# Editing a minibinder against a Smittium glutaredoxin domain

The target is a glutaredoxin domain-containing protein from Smittium: MPIRQLIKSLIDKNKVFVFSKSYCPYSDRAKNTLSSLNIPFKSLELDTEQNGPEIQETLYQMTNQRTVPNIFINRQHIGGNDSLNDLVLQDKLKNML

The starting design is an 85-residue minibinder: QLEPLSPAEKEFVLRNFARHVVRLARRRGAIDEDSPEGREKIREAMKEAVREAGPEQARFITSEIMDRAYRKVRREFRRWRRRNQ

Computed backbone of the complex, before any changes:
Amino acid sequence: MPIRQLIKSLIDKNKVFVFSKSYCPYSDRAKNTLSSLNIPFKSLELDTEQNGPEIQETLYQMTNQRTVPNIFINRQHIGGNDSLNDLVLQDKLKNML
Amino acid sequence: QLEPLSPAEKEFVLRNFARHVVRLARRRGAIDEDSPEGREKIREAMKEAVREAGPEQARFITSEIMDRAYRKVRREFRRWRRRNQ
């Protein structure tokens, strides 16, 4: 399966999706923020995936973001932990769900 | 957005952070990165190292630095394991 198609499928099937790495505390913070707000999400730990580097590069090509967490809500690229926190502070997050 | 770090600053942060992670991982009992247990101890050491830096210093431990450090730390444990077999 092409990597771009895989990424789109994950984003389509999950209203909130977090591309993550298991060693990354910033990914943990994003997940904890979502959990604390009772927002369901799914995630993929790129460091444990055999094709993780290819996924990360393809995400960069699609979004201009190479870093994790790389967050999608309702098919839209949100950004990383700082972007998620901004939406929470602006009380805009629930409107996207 | 993020504060830009010069290449020299990035290398300084990377070197010190990775060295600290190796120390913490070994304290947790990590002896290799080939086992799930060893990888878990390394991952937890990464998180502990950021926590120990505190909020002011952690600003410079960006996701880029984290990725580079993780690879560097794993290489160190692979080299250590080979020498001790």
């Amino acid at each position: 399966m092409p990597i771009r198609q895989l990424i789109k499928s994950l984003i389509d099937k999950n209203k909130v999706f977090v591309f993550s790495k298991s060693y990354c505390p910033y990914s943990d913070r994003a997940k904890n923020t979502l959990s604390s707000l009772n927002i369901p999400f799914k995630s993929l730990e790129l460091d444990t995936e055999q094709n993780g580097p290819e996924i990360q590069e393809t995400l960069y090509q699609m979004t201009n973001q190479r870093t994790v967490p790389n967050i999608f809500i309702n098919r839209q690229h949100i950004g990383g932990n700082d972007s998620l926190n901004d939406l929470v502070l602006q009380d805009k997050l629930k409107n996207m769900l | 957005q993020l504060e830009p770090l010069s290449p020299a600053e990035k290398e300084f942060v990377l070197r010190n952070f990775a060295r600290h992670v190796v120390r913490l991982a070994r304290r947790r009992g990590a002896i290799d990165e080939d086992s799930p247990e060893g990888r878990e101890k390394i991952r937890e050491a990464m998180k502990e190292a950021v926590r120990e830096a505190g909020p002011e210093q952690a600003r410079f431990i960006t996701s880029e630095i984290m990725d580079r450090a993780y690879r560097k730390v794993r290489r160190e444990f692979r080299r250590w394991r080979r020498r001790n077999q």

The site centers on the target's loop from K21 to C24 and the helix that follows, which carries P25, Y26, D28 and R29. Target D47, T67 and V68 lie nearby. The rings of Y23, P25 and Y26 offer surfaces to pack against, while charged side chains and backbone groups offer polar partners.

The starting binder meets this site with R43, M46, K47 and V50 on helix 2, and S63, M66, D67 and Y70 on helix 4. Between those helices, the backbone of binder A58 and I61 hydrogen bonds to target Y26. All structures and binding outcomes here are computed, and none has been measured.

1. The first design combines R43Y on helix 2 with D67K on helix 4, and it is predicted to be a weaker binder than the start. Binder R43 originally hydrogen bonds to target S22 and lies against S22 and Y23, while binder D67 forms a salt bridge with target K21 and a hydrogen bond to Y23. The variant cannot be placed reliably, so its new contacts are unknown. A lysine facing K21 would plausibly turn attraction into repulsion, but either edit could be responsible. The start remains the best design so far.

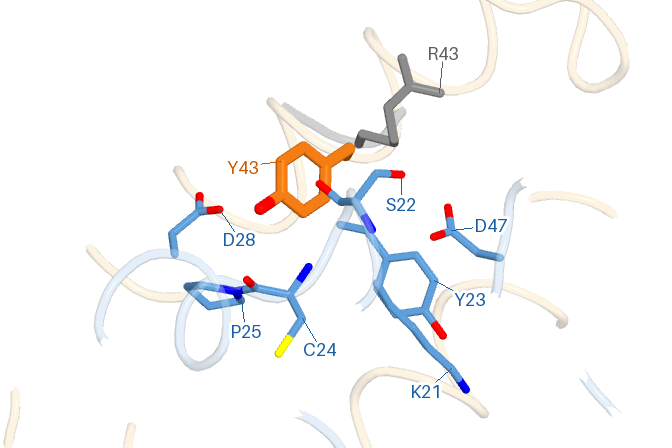
R43Y laid onto the earlier pose near target S22, Y23 and D47, with the old side chain in gray, the new one in orange and target residues in blue. Only one of the repeated predictions is pictured each time, with dashes for its possible hydrogen bonds; the text goes by what most predictions agree on, which may be fewer bonds.

2. Carrying Q1N and S63A, the binder falls far short of the best design so far in predicted binding. Binder Q1, at the start of the chain, has no lasting contact with the target. Binder S63 on helix 4 rests against target T67 and hydrogen bonds to the backbone of V68. Alanine has no hydroxyl to make such a bond, which makes S63A the likelier cause, although the edits are not separated and no dependable pose emerges. Neither is kept.

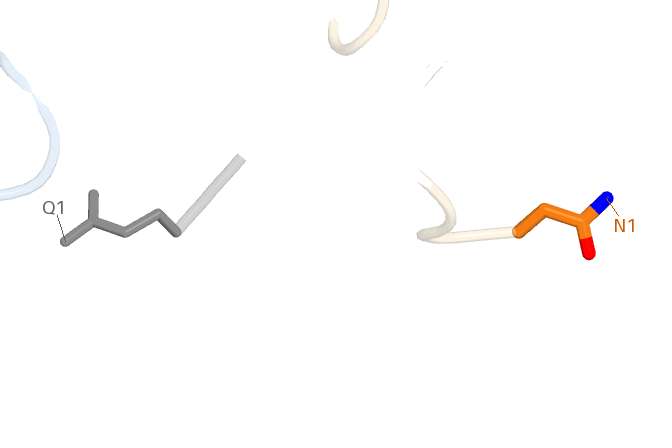
Q1N laid onto the earlier pose, with no target residue near enough to be drawn.

3. When V50F is modeled, the complex with the target is greatly stabilized. Binder V50 on helix 2 touches only target P25, whereas phenylalanine reaches both P25 and Y26. Aromatic rings pack well against proline and tyrosine, so the gain probably comes from covering a nonpolar patch that valine is too short to span. As the only edit, V50F earns the credit, and this becomes the best design so far.

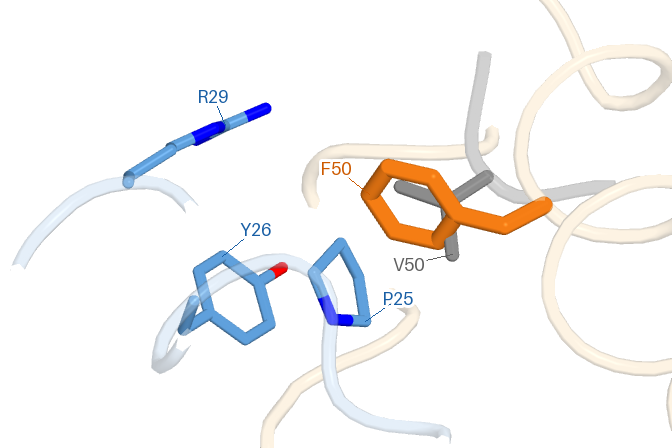
V50F beside target P25, Y26 and R29.

4. The R43W variant is predicted to bind far less strongly than the best design so far. Binder R43 offers a flexible stem and a polar tip, a combination that suits its packing against target S22 and Y23 and its hydrogen bond to S22. With tryptophan there is no trustworthy placement to inspect. Its broad, rigid ring may be unable to reproduce that arrangement, which would also fit the earlier design containing R43Y. Arginine stays.

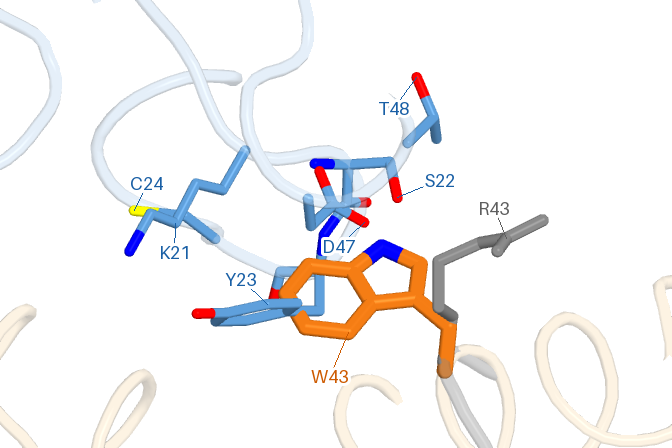
R43W laid onto the earlier pose near target S22, Y23, D47 and T48.

5. With M66D and D67G, neighbors on helix 4, the computed affinity falls sharply. Before the edits, binder M66 lies against target Y23 and P25, and binder D67 links to target K21 and Y23. The binder's position afterward is uncertain. Aspartate at 66 would bring a charge to a largely nonpolar surface, while glycine at 67 removes the acidic group and tends to loosen helices. Either could account for the loss, and both are dropped.

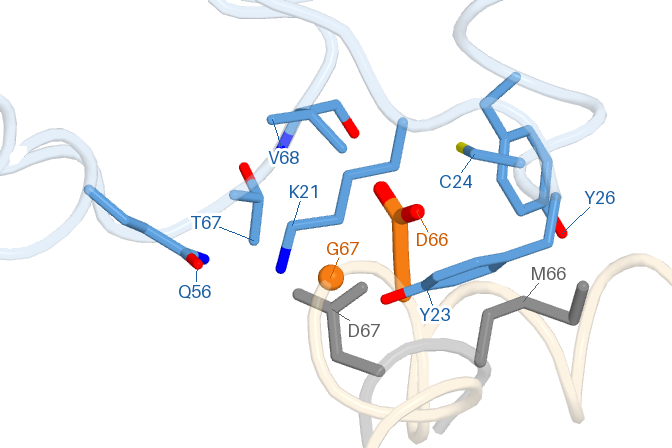
M66D and D67G laid onto the earlier pose near target K21, Y23, C24 and Y26.

6. With T62M in place, predicted binding is much weaker than for the best design so far. Binder T62 sits in the loop before helix 4 and only grazes target Y26, and the methionine variant has no reliable pose. The contacts do not explain so large a loss. Threonine may help shape the loop or start the helix, but that is conjecture. T62 is retained.

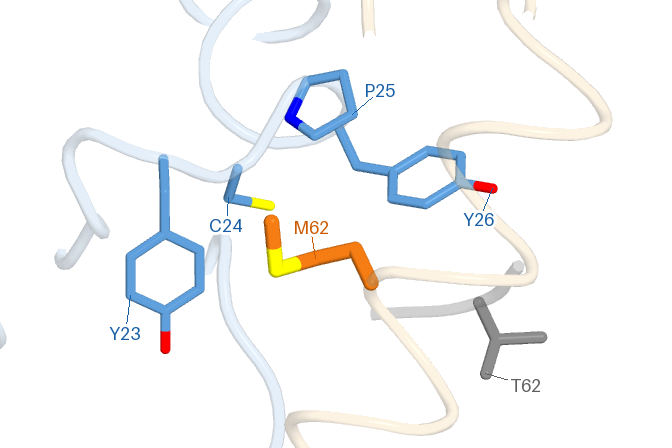
T62M laid onto the earlier pose near target Y23, C24, P25 and Y26.

7. As a variant of the best design so far, F50I with D67E is expected to be a far weaker binder. Binder F50 spans target P25 and Y26, and binder D67 engages target K21 and Y23, but the replacements cannot be located with confidence. Both edits preserve chemical class while changing shape: isoleucine is hydrophobic but lacks the ring, and glutamate carries its charge one carbon farther out. Geometry therefore seems to matter at one or both positions. Neither edit carries forward.

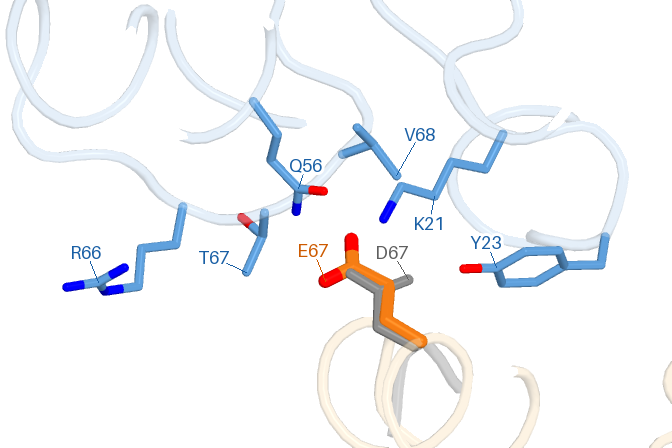
D67E laid onto the earlier pose near target K21, Y23, Q56 and T67.

8. The binder carrying Y70F underperforms the best design so far in modeled binding. On helix 4, binder F70 still leans on target Y23 as the tyrosine does, and binder R43 even gains a salt bridge with target D47. These contacts do not account for the decline. The edit removes only a hydroxyl, so that group appears to contribute something, though no hydrogen bond from it to the target is seen. Y70 stays.

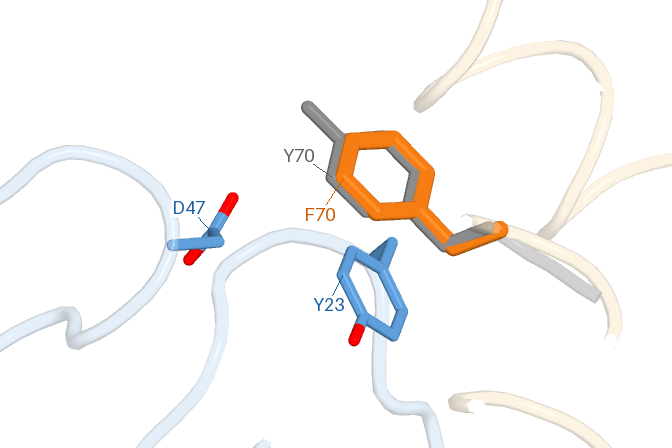
Y70F with target Y23 and D47.

9. When I61F and M66L are modeled together, the complex is strongly destabilized. Binder I61, in the loop before helix 4, normally hydrogen bonds through its backbone to target Y26, while binder M66 covers target Y23 and P25. The edited binder adopts a different pose in which neither new residue keeps a consistent contact. A bulkier side chain can disturb a backbone bond by reshaping its loop, but this design alone cannot say which edit is at fault. The pair is set aside.

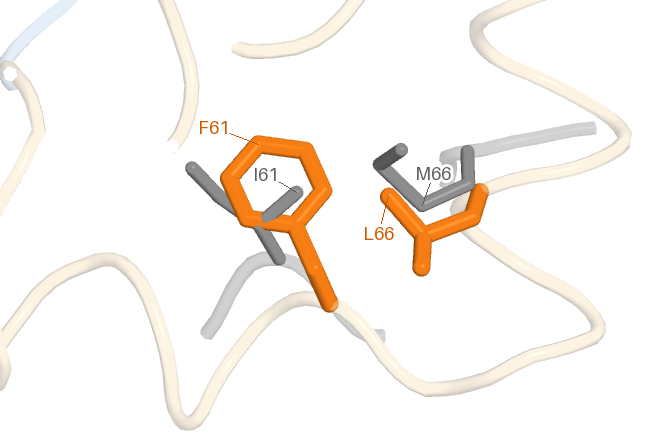
I61F and M66L with the old binder laid onto the new pose and no target residue close enough to draw.

10. The design with R43Y and Y70N seems, by prediction, to bind much less strongly than the best design so far. Binder R43 and Y70 approach target Y23 from separate helices, with R43 also bonding to S22. After the edits the pose shifts, and neither position stays in touch with the target. Changing two of the side chains around Y23 plausibly undoes the packing there, though their shares are unknown. Both edits are discarded.

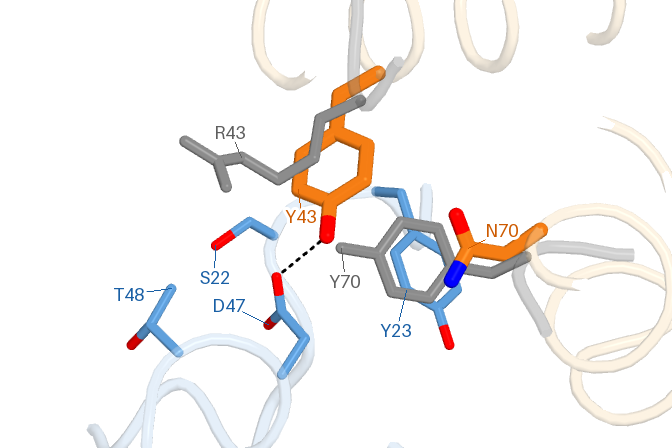
R43Y and Y70N with target S22, Y23, D47 and T48.

11. With F50M and D67N, the predicted affinity drops steeply. The binder settles into another pose, where M50 does not take over the packing against target P25 and Y26, and N67 does not maintain the links to target K21 and Y23. Methionine lacks a flat aromatic face, and asparagine resembles aspartate in size but has no charge for a salt bridge. Either difference could matter, and the binder keeps F50 and D67.

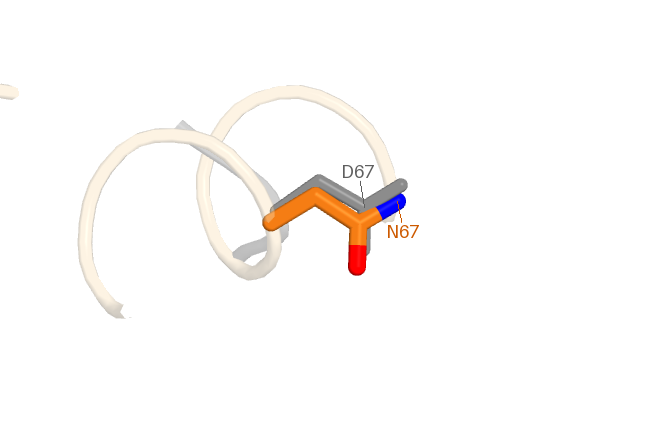
D67N with the old binder laid onto the new pose and no target residue within drawing range.

12. With D67T alone, computed binding is far weaker than for the best design so far. This isolates binder position 67, previously changed only alongside other edits. The variant yields no convincing pose, but threonine is neutral and cannot replace the salt bridge to target K21, and it may also miss the hydrogen bond to Y23. A need for both aspartate's charge and its length would fit the designs containing lysine, glycine, glutamate and asparagine here. D67 remains.

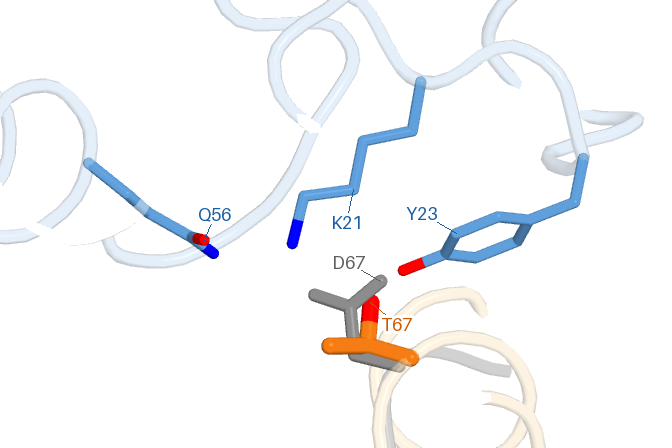
D67T laid onto the earlier pose near target K21, Y23 and Q56.

13. Adding I31E and S63N to the best design so far gives a binder predicted to be stronger. Binder position 31 lies in a loop and makes no regular target contact with either side chain. Binder N63 does what serine does, resting against target T67 and hydrogen bonding to the backbone of V68. The amide may make that bond with better geometry, or E31 may act indirectly, but the contacts do not settle it. Both edits enter the new best design so far.

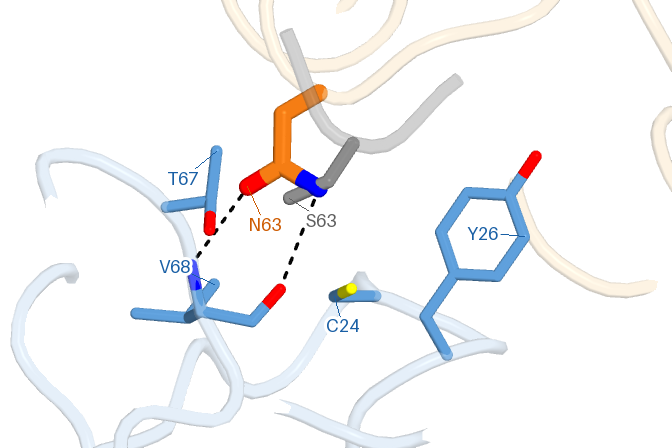
S63N with target C24, Y26, T67 and V68.

14. Carrying R43K and M46I on helix 2, the binder trails the best design so far by a wide margin in predicted binding. Beforehand, binder R43 lies against target S22 and Y23, and binder M46 also touches Y23. Afterward the binder sits differently, and neither replacement holds a contact. Lysine keeps the charge but loses arginine's flat tip, while isoleucine is shorter and more branched than methionine, so either may fit poorly around Y23. Neither is adopted.

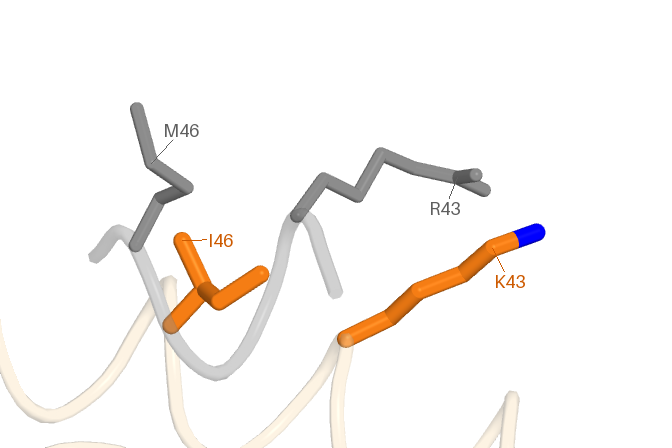
R43K and M46I with the old binder laid onto the new pose and no target residue near enough to appear.

15. Modeling M46Y with T62M greatly destabilizes the complex. In the best design so far, binder M46 meets target Y23, while binder T62 has no persistent target contact. The variant's placement is too uncertain to show new contacts. Since T62M alone already gives a large predicted loss, this result says little about tyrosine at 46. Both edits are left behind.

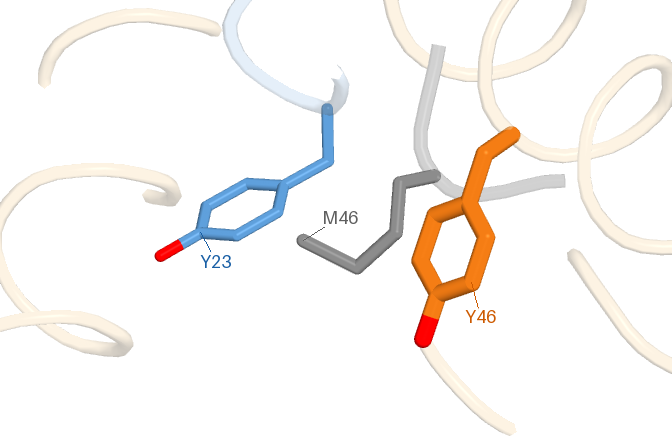
M46Y laid onto the earlier pose beside target Y23.

16. The variant with F60Y and M66L is predicted to bind more strongly than the best design so far. Binder position 60 on helix 3 has no stable target contact before or after. At binder position 66, methionine touches target Y23 and P25, whereas leucine touches P25 and Y26, the patch that binder F50 also covers. A snugger hydrophobic fit is plausible, though F60Y could contribute indirectly. The result also points toward I61F as the problem in design 9, although the designs differ elsewhere too. Both edits are kept.

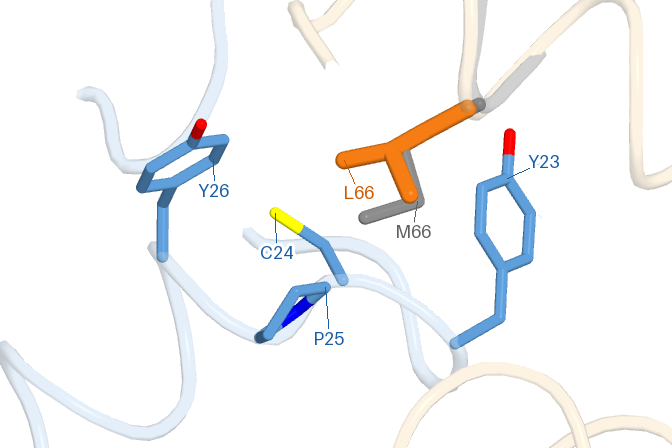
M66L with target Y23, C24, P25 and Y26.

Design 16 is the best overall. It carries I31E, V50F, F60Y, S63N and M66L, has a confidently modeled interface, and is predicted to bind far better than the start.

Its sequence is: QLEPLSPAEKEFVLRNFARHVVRLARRRGAEDEDSPEGREKIREAMKEAFREAGPEQARYITNEILDRAYRKVRREFRRWRRRNQ

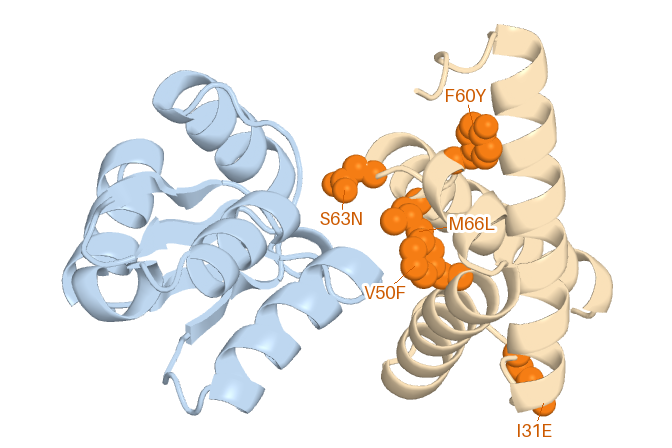
The whole final complex, with the target in pale blue, the binder in pale orange and side chains that differ from the start as orange spheres.

For this target, the predictions favor hydrophobic cover over its P25 and Y26. The clearest case is phenylalanine at binder position 50, which also reaches target R29 in the final complex, accompanied by leucine or methionine at 66. Around target Y23, they favor binder R43, M46 and Y70. Single edits support the arginine and tyrosine, while the case for methionine rests on paired edits.

The favored polar contacts surround that packing. Binder D67 supplies a short acidic side chain for target K21 and Y23, and asparagine or serine at binder position 63 bonds to the backbone of target V68. Binder K47, never edited, pairs with target D28 and bonds to the backbone of S22, while the backbone of binder A58 and I61 holds target Y26.

The predictions argue against aromatic replacements at binder position 43, removing the hydroxyl at 70, replacing aspartate at 67 and putting methionine at 62. Less directly, they discourage phenylalanine at 61, alanine at 63 and an acidic residue at 66. They favor extending nonpolar contact across target P25 and Y26 while preserving the polar links around it.